Designing a minibinder against a ribonuclease P protein

The ribonuclease P protein component from Mangrovibacterium poses a mixed chemical problem: a binder must cover exposed hydrophobic side chains, satisfy an open strand edge and accommodate surrounding lysines and arginines. All structures and binding changes here are computed, and none has been checked by measurement.

Target sequence: MGEFCLSKSDRLHSKKLIGELFEQGESFFVFPLKVVFLKASFDDGKAVKAAFSVSKRNFKRAVKRNYLKRLMREAYRLNRPALSSFLDERGEQLSVMFIYAAKELRDYQTVEKGMLKALDKLKLMLGDPE

Starting binder: MSEIRKYMLKFWNSDVEYIKELFEENGDDDSEEVKKEEKEILDSILNFLLDILDEYENGDGFDIDFEE

The two are predicted to dock like this:
């Protein structure tokens, strides 16, 4: 049953993504988010490929997890153009995972504030030579 | 133990050390709110790492959406 929600192809993709991010990536924390990122090379011309993750241990009900993923995705989507332009100007591409790391539900304003700071910090860490 | 588990343990230890350093800078602040915040952050990071392990072993740790 749970396997049908993620096909065999999806499982291999998720395992590969996790392995690459944790083997080679960097991370930081900006409340309420933990961010894991890695420079990448995509064949399709996209500057950024993002994932949005919610802990099943922290939020056992799917409706809460879907709510939090939607907040993170919307905050990212509305604010990503600055990051995409930054990467395009530098000829760089990025894989990033945003993880909701707070124990309680937070509203959109809180998530967006954290997302804005996270996006700014991504640009700082990618632009800093050391 | 697989390579993914090895990196998760290193990742866990690095996050714990980083958070302890942040809260040690507030070491004179024994307020219940600071102690609660410290515990909540550590618990959340632990749960995240356990979810990664569950996803790798059983495909059942994450609820993930993808956006481009």
């Amino acid at each position: 049953m749970g396997e049908f929600c993620l096909s065999k192809s999806d499982r291999l993709h998720s395992k590969k993504l996790i392995g690459e991010l944790f083997e080679q990536g960097e991370s930081f924390f900006v409340f309420p988010l933990k961010v894991v990122f890695l420079k990448a090379s995509f064949d399709d011309g996209k500057a950024v490929k993002a994932a949005f993750s919610v802990s099943k241990r922290n939020f056992k009900r799917a409706v809460k997890r879907n709510y939090l993923k939607r907040l993170m995705r919307e905050a990212y989507r509305l604010n990503r153009p600055a990051l995409s332009s930054f990467l395009d100007e530098r000829g760089e591409q990025l894989s990033v995972m945003f993880i909701y790391a707070a124990k309680e539900l937070r509203d959109y304003q809180t998530v967006e504030k954290g997302m804005l700071k996270a996006l700014d910090k991504l640009k700082l860490m990618l632009g800093d030579p050391e | 133990m697989s390579e993914i588990r090895k990196y998760m343990l290193k990742f866990w230890n690095s996050d714990v050390e980083y958070i302890k350093e942040l809260f040690e800078e507030n070491g004179d602040d024994d307020s219940e709110e600071v102690k609660k915040e410290e515990k909540e952050i550590l618990d959340s990071i632990l749960n995240f790492l356990l979810d990664i392990l569950d996803e790798y072993e059983n495909g059942d740790g994450f609820d993930i959406d993808f956006e481009e």

The binder presents two helices and a short strand. Each round modifies the running best, and replacements carry forward only if predicted binding improves.

1. Round one combines I41E, G59W and I64L. Binder Ile41, in helix 2, rests on target Phe29, loop residue Gly59 grazes target Leu6 and Arg11, and strand residue Ile64 meets target Ser53. Put simply, the trio is predicted to make the binder stick less tightly. No reliable pose emerges, though placing a charge beside an aromatic ring may contribute.

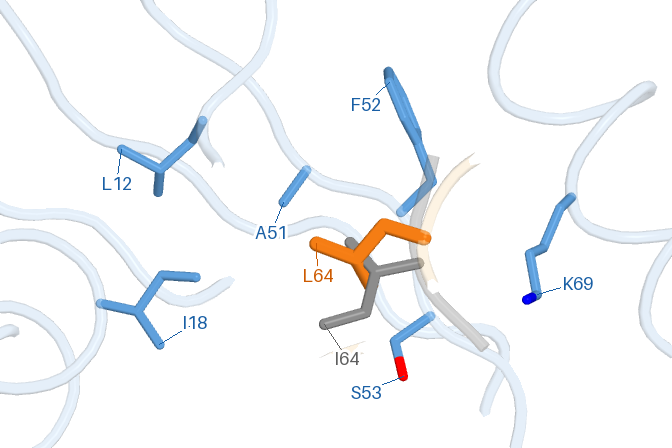
I64L near target Ala51, Phe52 and Ser53, with the old side chain gray, the new orange and target residues blue. Here and below, any dashes link polar atoms that lie close in one sampled model; the text goes by what most predictions agree on, which may be fewer bonds.

2. D51E, D54P and N58L alter helix 2. Binder Asp51 and Asp54 pair with target Arg57, Asp51 also hydrogen-bonds to target Ser55, and binder Asn58 has no lasting partner. The prediction reads as affinity-reducing. The binder's placement is uncertain; proline, lacking an amide hydrogen, may disrupt the helix.

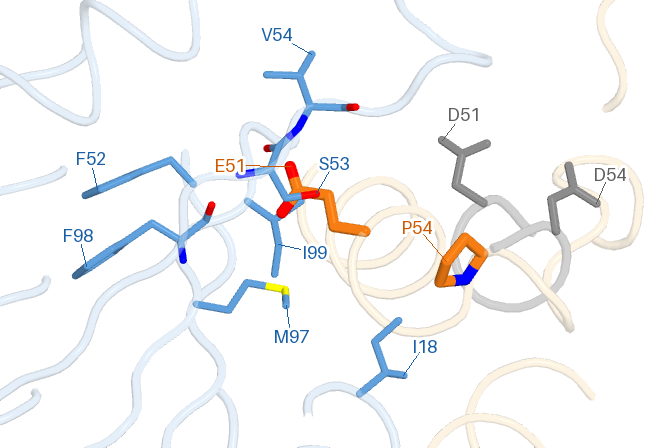
D51E and D54P laid onto the earlier pose, with target Ser53, Val54 and Ile99.

3. E40K reverses a helix 2 charge lying near the likewise negative target Glu104. When it enters the running best, predicted binding holds steady, so it is not kept. Lys40 forms a salt bridge with Glu104, but water may compete too well for this to pay.

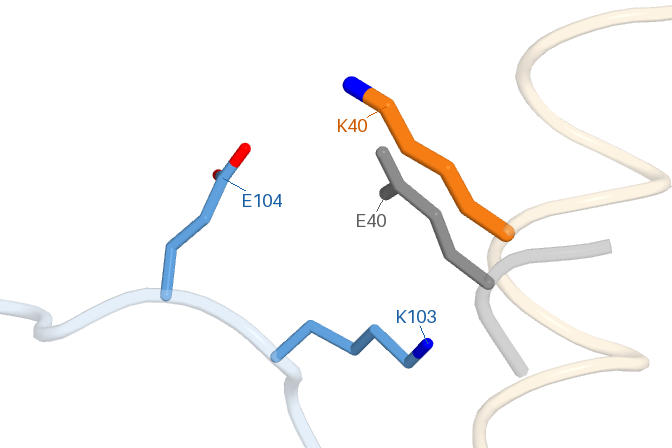
E40K with target Lys103 and Glu104.

4. F62D replaces a strand phenylalanine touching target Ile18 and Ser53. What happens to modelled binding is that it stays put, and Phe62 remains. The pose shifts: Asp62 pairs with target Lys56, while binder Asp63 loses its backbone bond to target Val54. Gains and losses plausibly cancel.

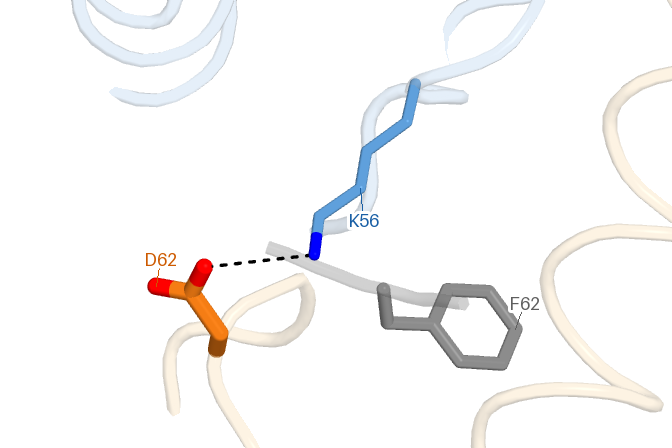
F62D with target Lys56, the old binder laid onto the new pose.

5. E40N removes the binder's negative charge near target Glu104. The way I see it, this is a non-event for predicted binding, and Glu40 stays. Asn40 only brushes target Arg106. Together with E40K, this suggests the repulsion costs little.

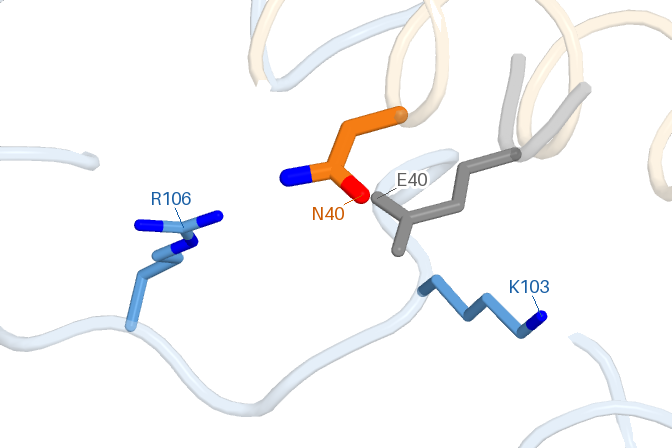
E40N with target Lys103 and Arg106.

6. F11I, G61R and D63Q come together. Binder Phe11, in helix 1, covers target Phe22, Ser27, Lys34 and Val36; binder Gly61 skims target Lys56; and binder Asp63 pairs with target Arg65 and Lys69. Put simply, this binder is expected to hold less tightly. It cannot be placed reliably, but lost aromatic surface and poorer charge matching are both candidate causes.

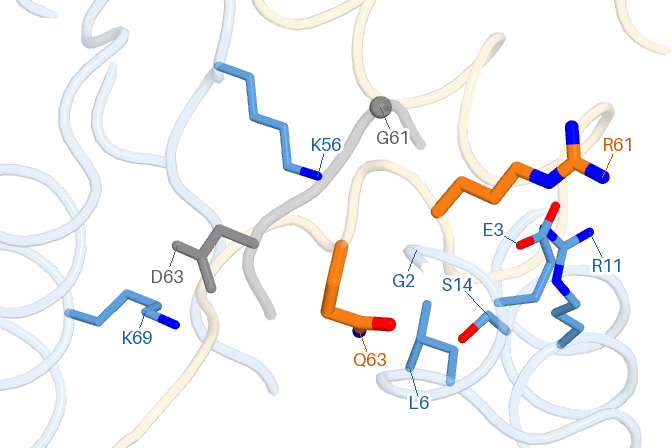
D63Q and G61R laid onto the earlier pose, with target Arg11, Lys56 and Lys69.

7. F11W alone enlarges the ring lying over target Phe22, Ser27, Lys34 and Val36. The computed verdict is affinity-enhancing, and it carries forward. Trp11 retains these partners except Lys34, and binder Lys10 gains a hydrogen bond to the backbone of target Phe22. The broader indole probably covers this patch better.

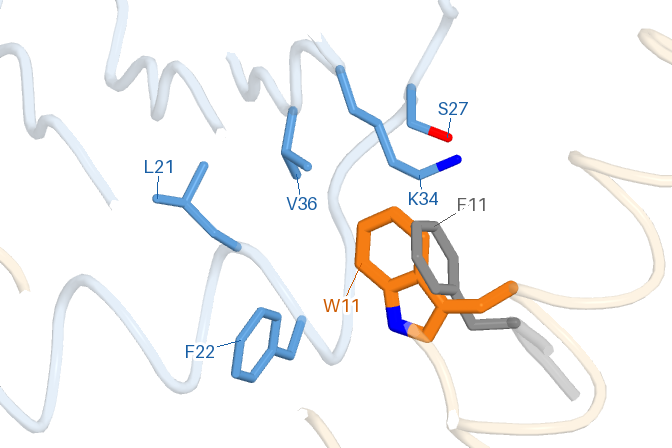
F11W with target Phe22, Ser27, Lys34 and Val36.

8. Next come Y7I, Y18L and E67Y. In helix 1, Tyr7 hydrogen-bonds to target Glu23 and Tyr18 leans on target Phe29; in the binder's tail, Glu67 contacts target Ala50, Tyr76 and Arg80. When these are introduced, predicted binding declines. With no trustworthy pose, losing the rings or the Arg80 salt bridge is only a possible explanation.

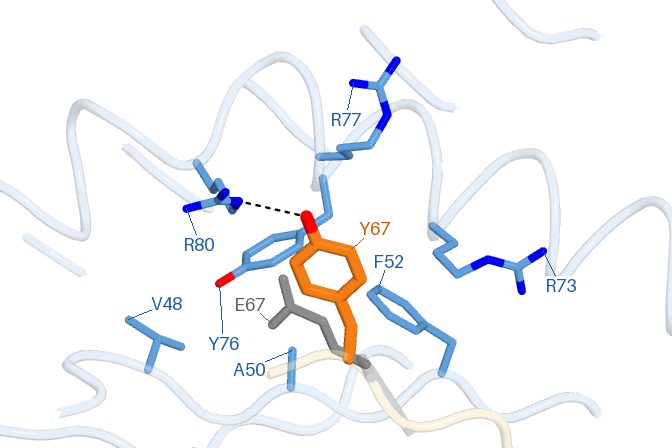
E67Y with target Ala50, Tyr76 and Arg80.

9. N47T changes a helix 2 residue resting against target Asn58. What happens to predicted binding is that it goes up, so the replacement stays. Thr47 scarcely reaches target Ser55 and Asn58, and binder Lys10 loses hydrogen bonds. The contacts do not explain the gain.

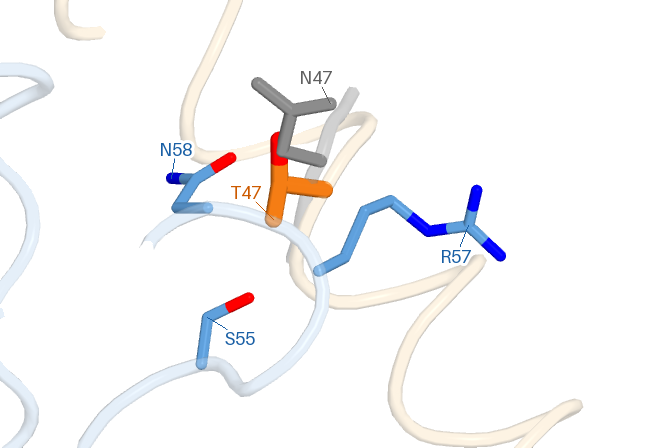
N47T with target Ser55, Arg57 and Asn58.

10. Y7F, E40Q and F48Y span both helices. Binder Tyr7 bonds to target Glu23, Glu40 now pairs with target Arg106, and Phe48 lies against target Phe22, Lys34 and Ile99. As I see it, this is a large loss for predicted binding. Phe7 lacks the hydrogen bond, Gln40 trades its salt bridge for a hydrogen bond, and Tyr48 bonds to Lys34 while leaving Phe22 and Ile99. The added hydroxyl may disturb hydrophobic packing, but no replacement is tested alone.

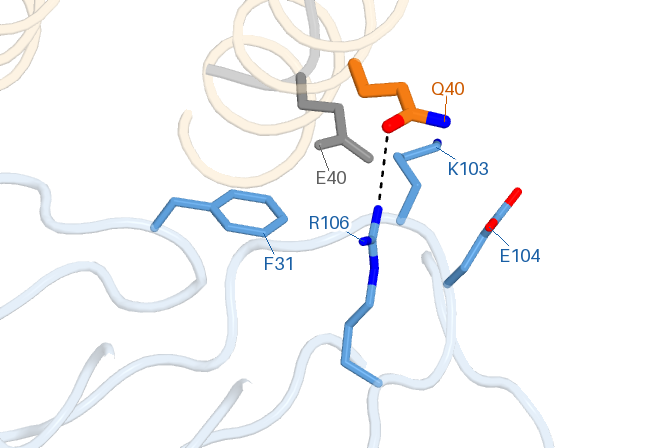
E40Q with target Phe31, Lys103 and Arg106.

11. Y7N, F62Y and E68Q follow. Binder Tyr7 still engages target Glu23, Phe62 now touches target Leu6 and Phe22, and terminal Glu68 sits near negative target Asp44. Put simply, the set makes the modelled binder stick more tightly, and all three are kept. Asn7 bonds to the target backbone at Phe22 and Gly25, Tyr62 settles over target Ser53 through Ser55, Met97 and Ile99, and Gln68 removes a like-charge pairing. Any of these could help.

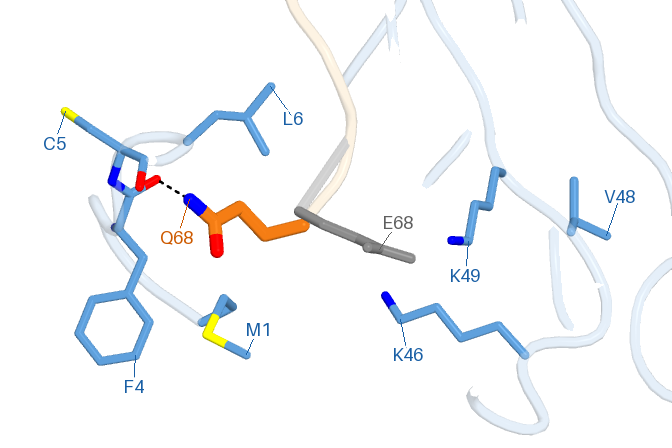
E68Q with target Leu6, Lys46 and Lys49.

12. I19A, I52T and I64T replace three binder isoleucines. Ile19, in helix 1, has no regular target partner; Ile52, in helix 2, touches target Phe22; and Ile64 lies loosely around target Ser53. The prediction is affinity-enhancing, and the set carries forward. Ala19 remains uninvolved, Thr52 keeps Phe22, and Thr64 hydrogen-bonds to Ser53. Threonine suits strands and may match this polar spot, though the credit belongs to the group.

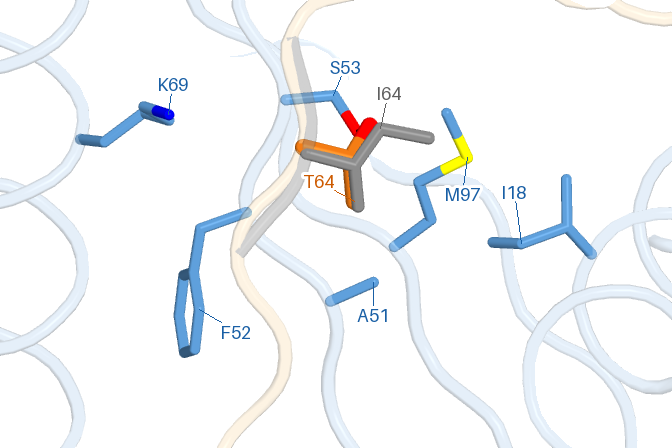
I64T with target Phe52, Ser53 and Met97.

13. E55W replaces a helix 2 glutamate lying against target Phe22. When it enters the running best, computed binding declines. Trp55 spreads across target Lys15, Ile18, Gly19 and Phe22, but binder Tyr56 loses its hold on target Phe22 and Glu23. The bulky ring apparently displaces a useful neighbour.

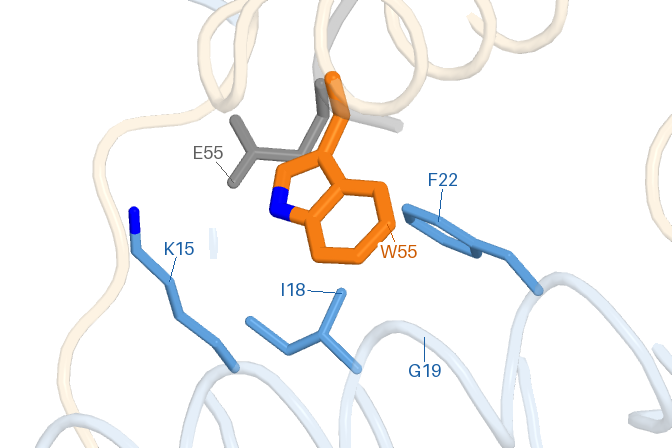
E55W with target Lys15, Ile18, Gly19 and Phe22.

14. This round makes D54Q, G61T and D65A. Binder Asp54 pairs with target Arg57, Gly61 bonds to the backbone of target Lys56, and strand residue Asp65 engages target Phe52 and Lys69. What happens to expected binding is that it goes down. The backbone bonds survive, but the salt bridges to Arg57 and Lys69 vanish, a likely source of the cost.

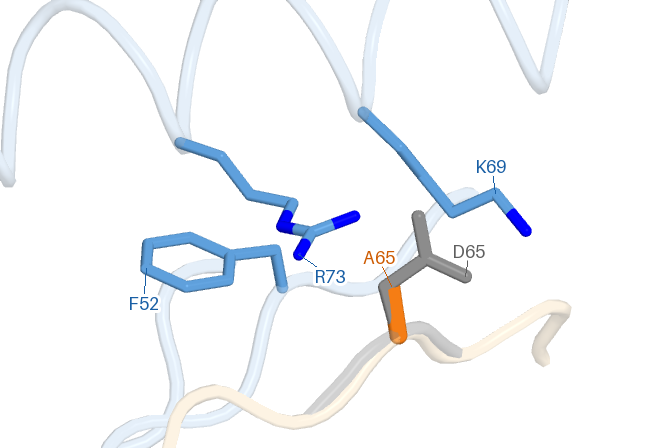
D65A with target Phe52, Lys69 and Arg73.

15. F66P replaces a strand residue nestled against target Ser14, Ile18 and Ala51. The way I see it, this is a large loss for modelled binding. Pro66 touches only target His13, and binder Glu67 loses its backbone bond to target Ala50. Proline probably distorts strand pairing as well as removing aromatic packing.

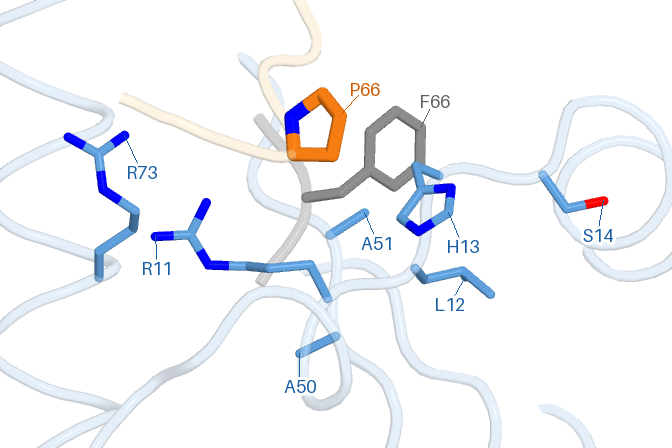
F66P with target His13, Ser14, Ala50 and Ala51.

16. E37T alters a helix 2 residue without persistent target contact. Put simply, it is predicted to loosen binding. Thr37 also has no partner, while binder Ser44 loses touch with target Phe31. Direct contacts offer no explanation; threonine's lower helix propensity might matter here.

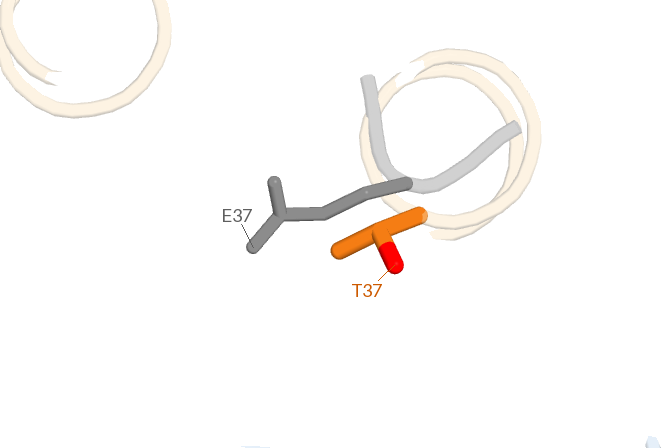
E37T, with no target residue close enough to draw.

The overall best comes from round 12 and carries Y7N, F11W, I19A, N47T, I52T, F62Y, I64T and E68Q. It is predicted to bind far better than the start, with a confidently modelled interface.

Final binder: MSEIRKNMLKWWNSDVEYAKELFEENGDDDSEEVKKEEKEILDSILTFLLDTLDEYENGDGYDTDFEQ

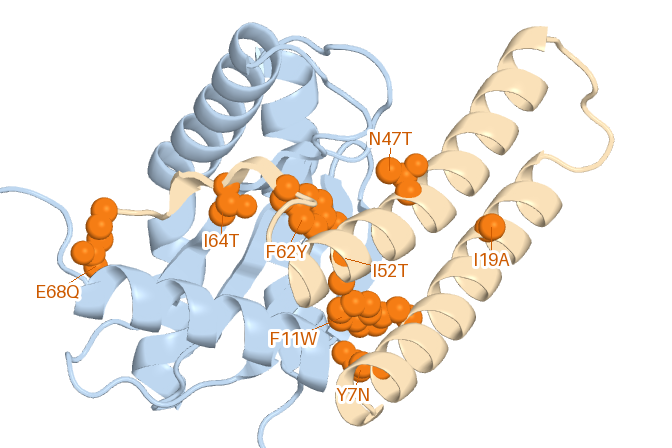
The final complex, with the target pale blue, the binder pale orange and side chains differing from the start as orange spheres.

The predictions favor aromatic cover for the target's hydrophobic face: binder Trp11 over target Phe22 and Val36, binder Phe48 and Tyr62 around target Ile99, and binder Phe66 against target Ile18 and Ala51. Small polar side chains appear to suit binder positions 7 and 64, where they find hydrogen bonds, although both arrived with other replacements.

They also favor a binder strand paired along target Ala50, Phe52 and Val54, and acidic side chains facing the basic rim: binder Asp51 and Asp54 toward target Arg57, and binder Asp63 and Asp65 toward target Lys69. They argue against stripping those charges, putting proline into the contacting helix or strand, and adding bulk that displaces a neighbour's contacts.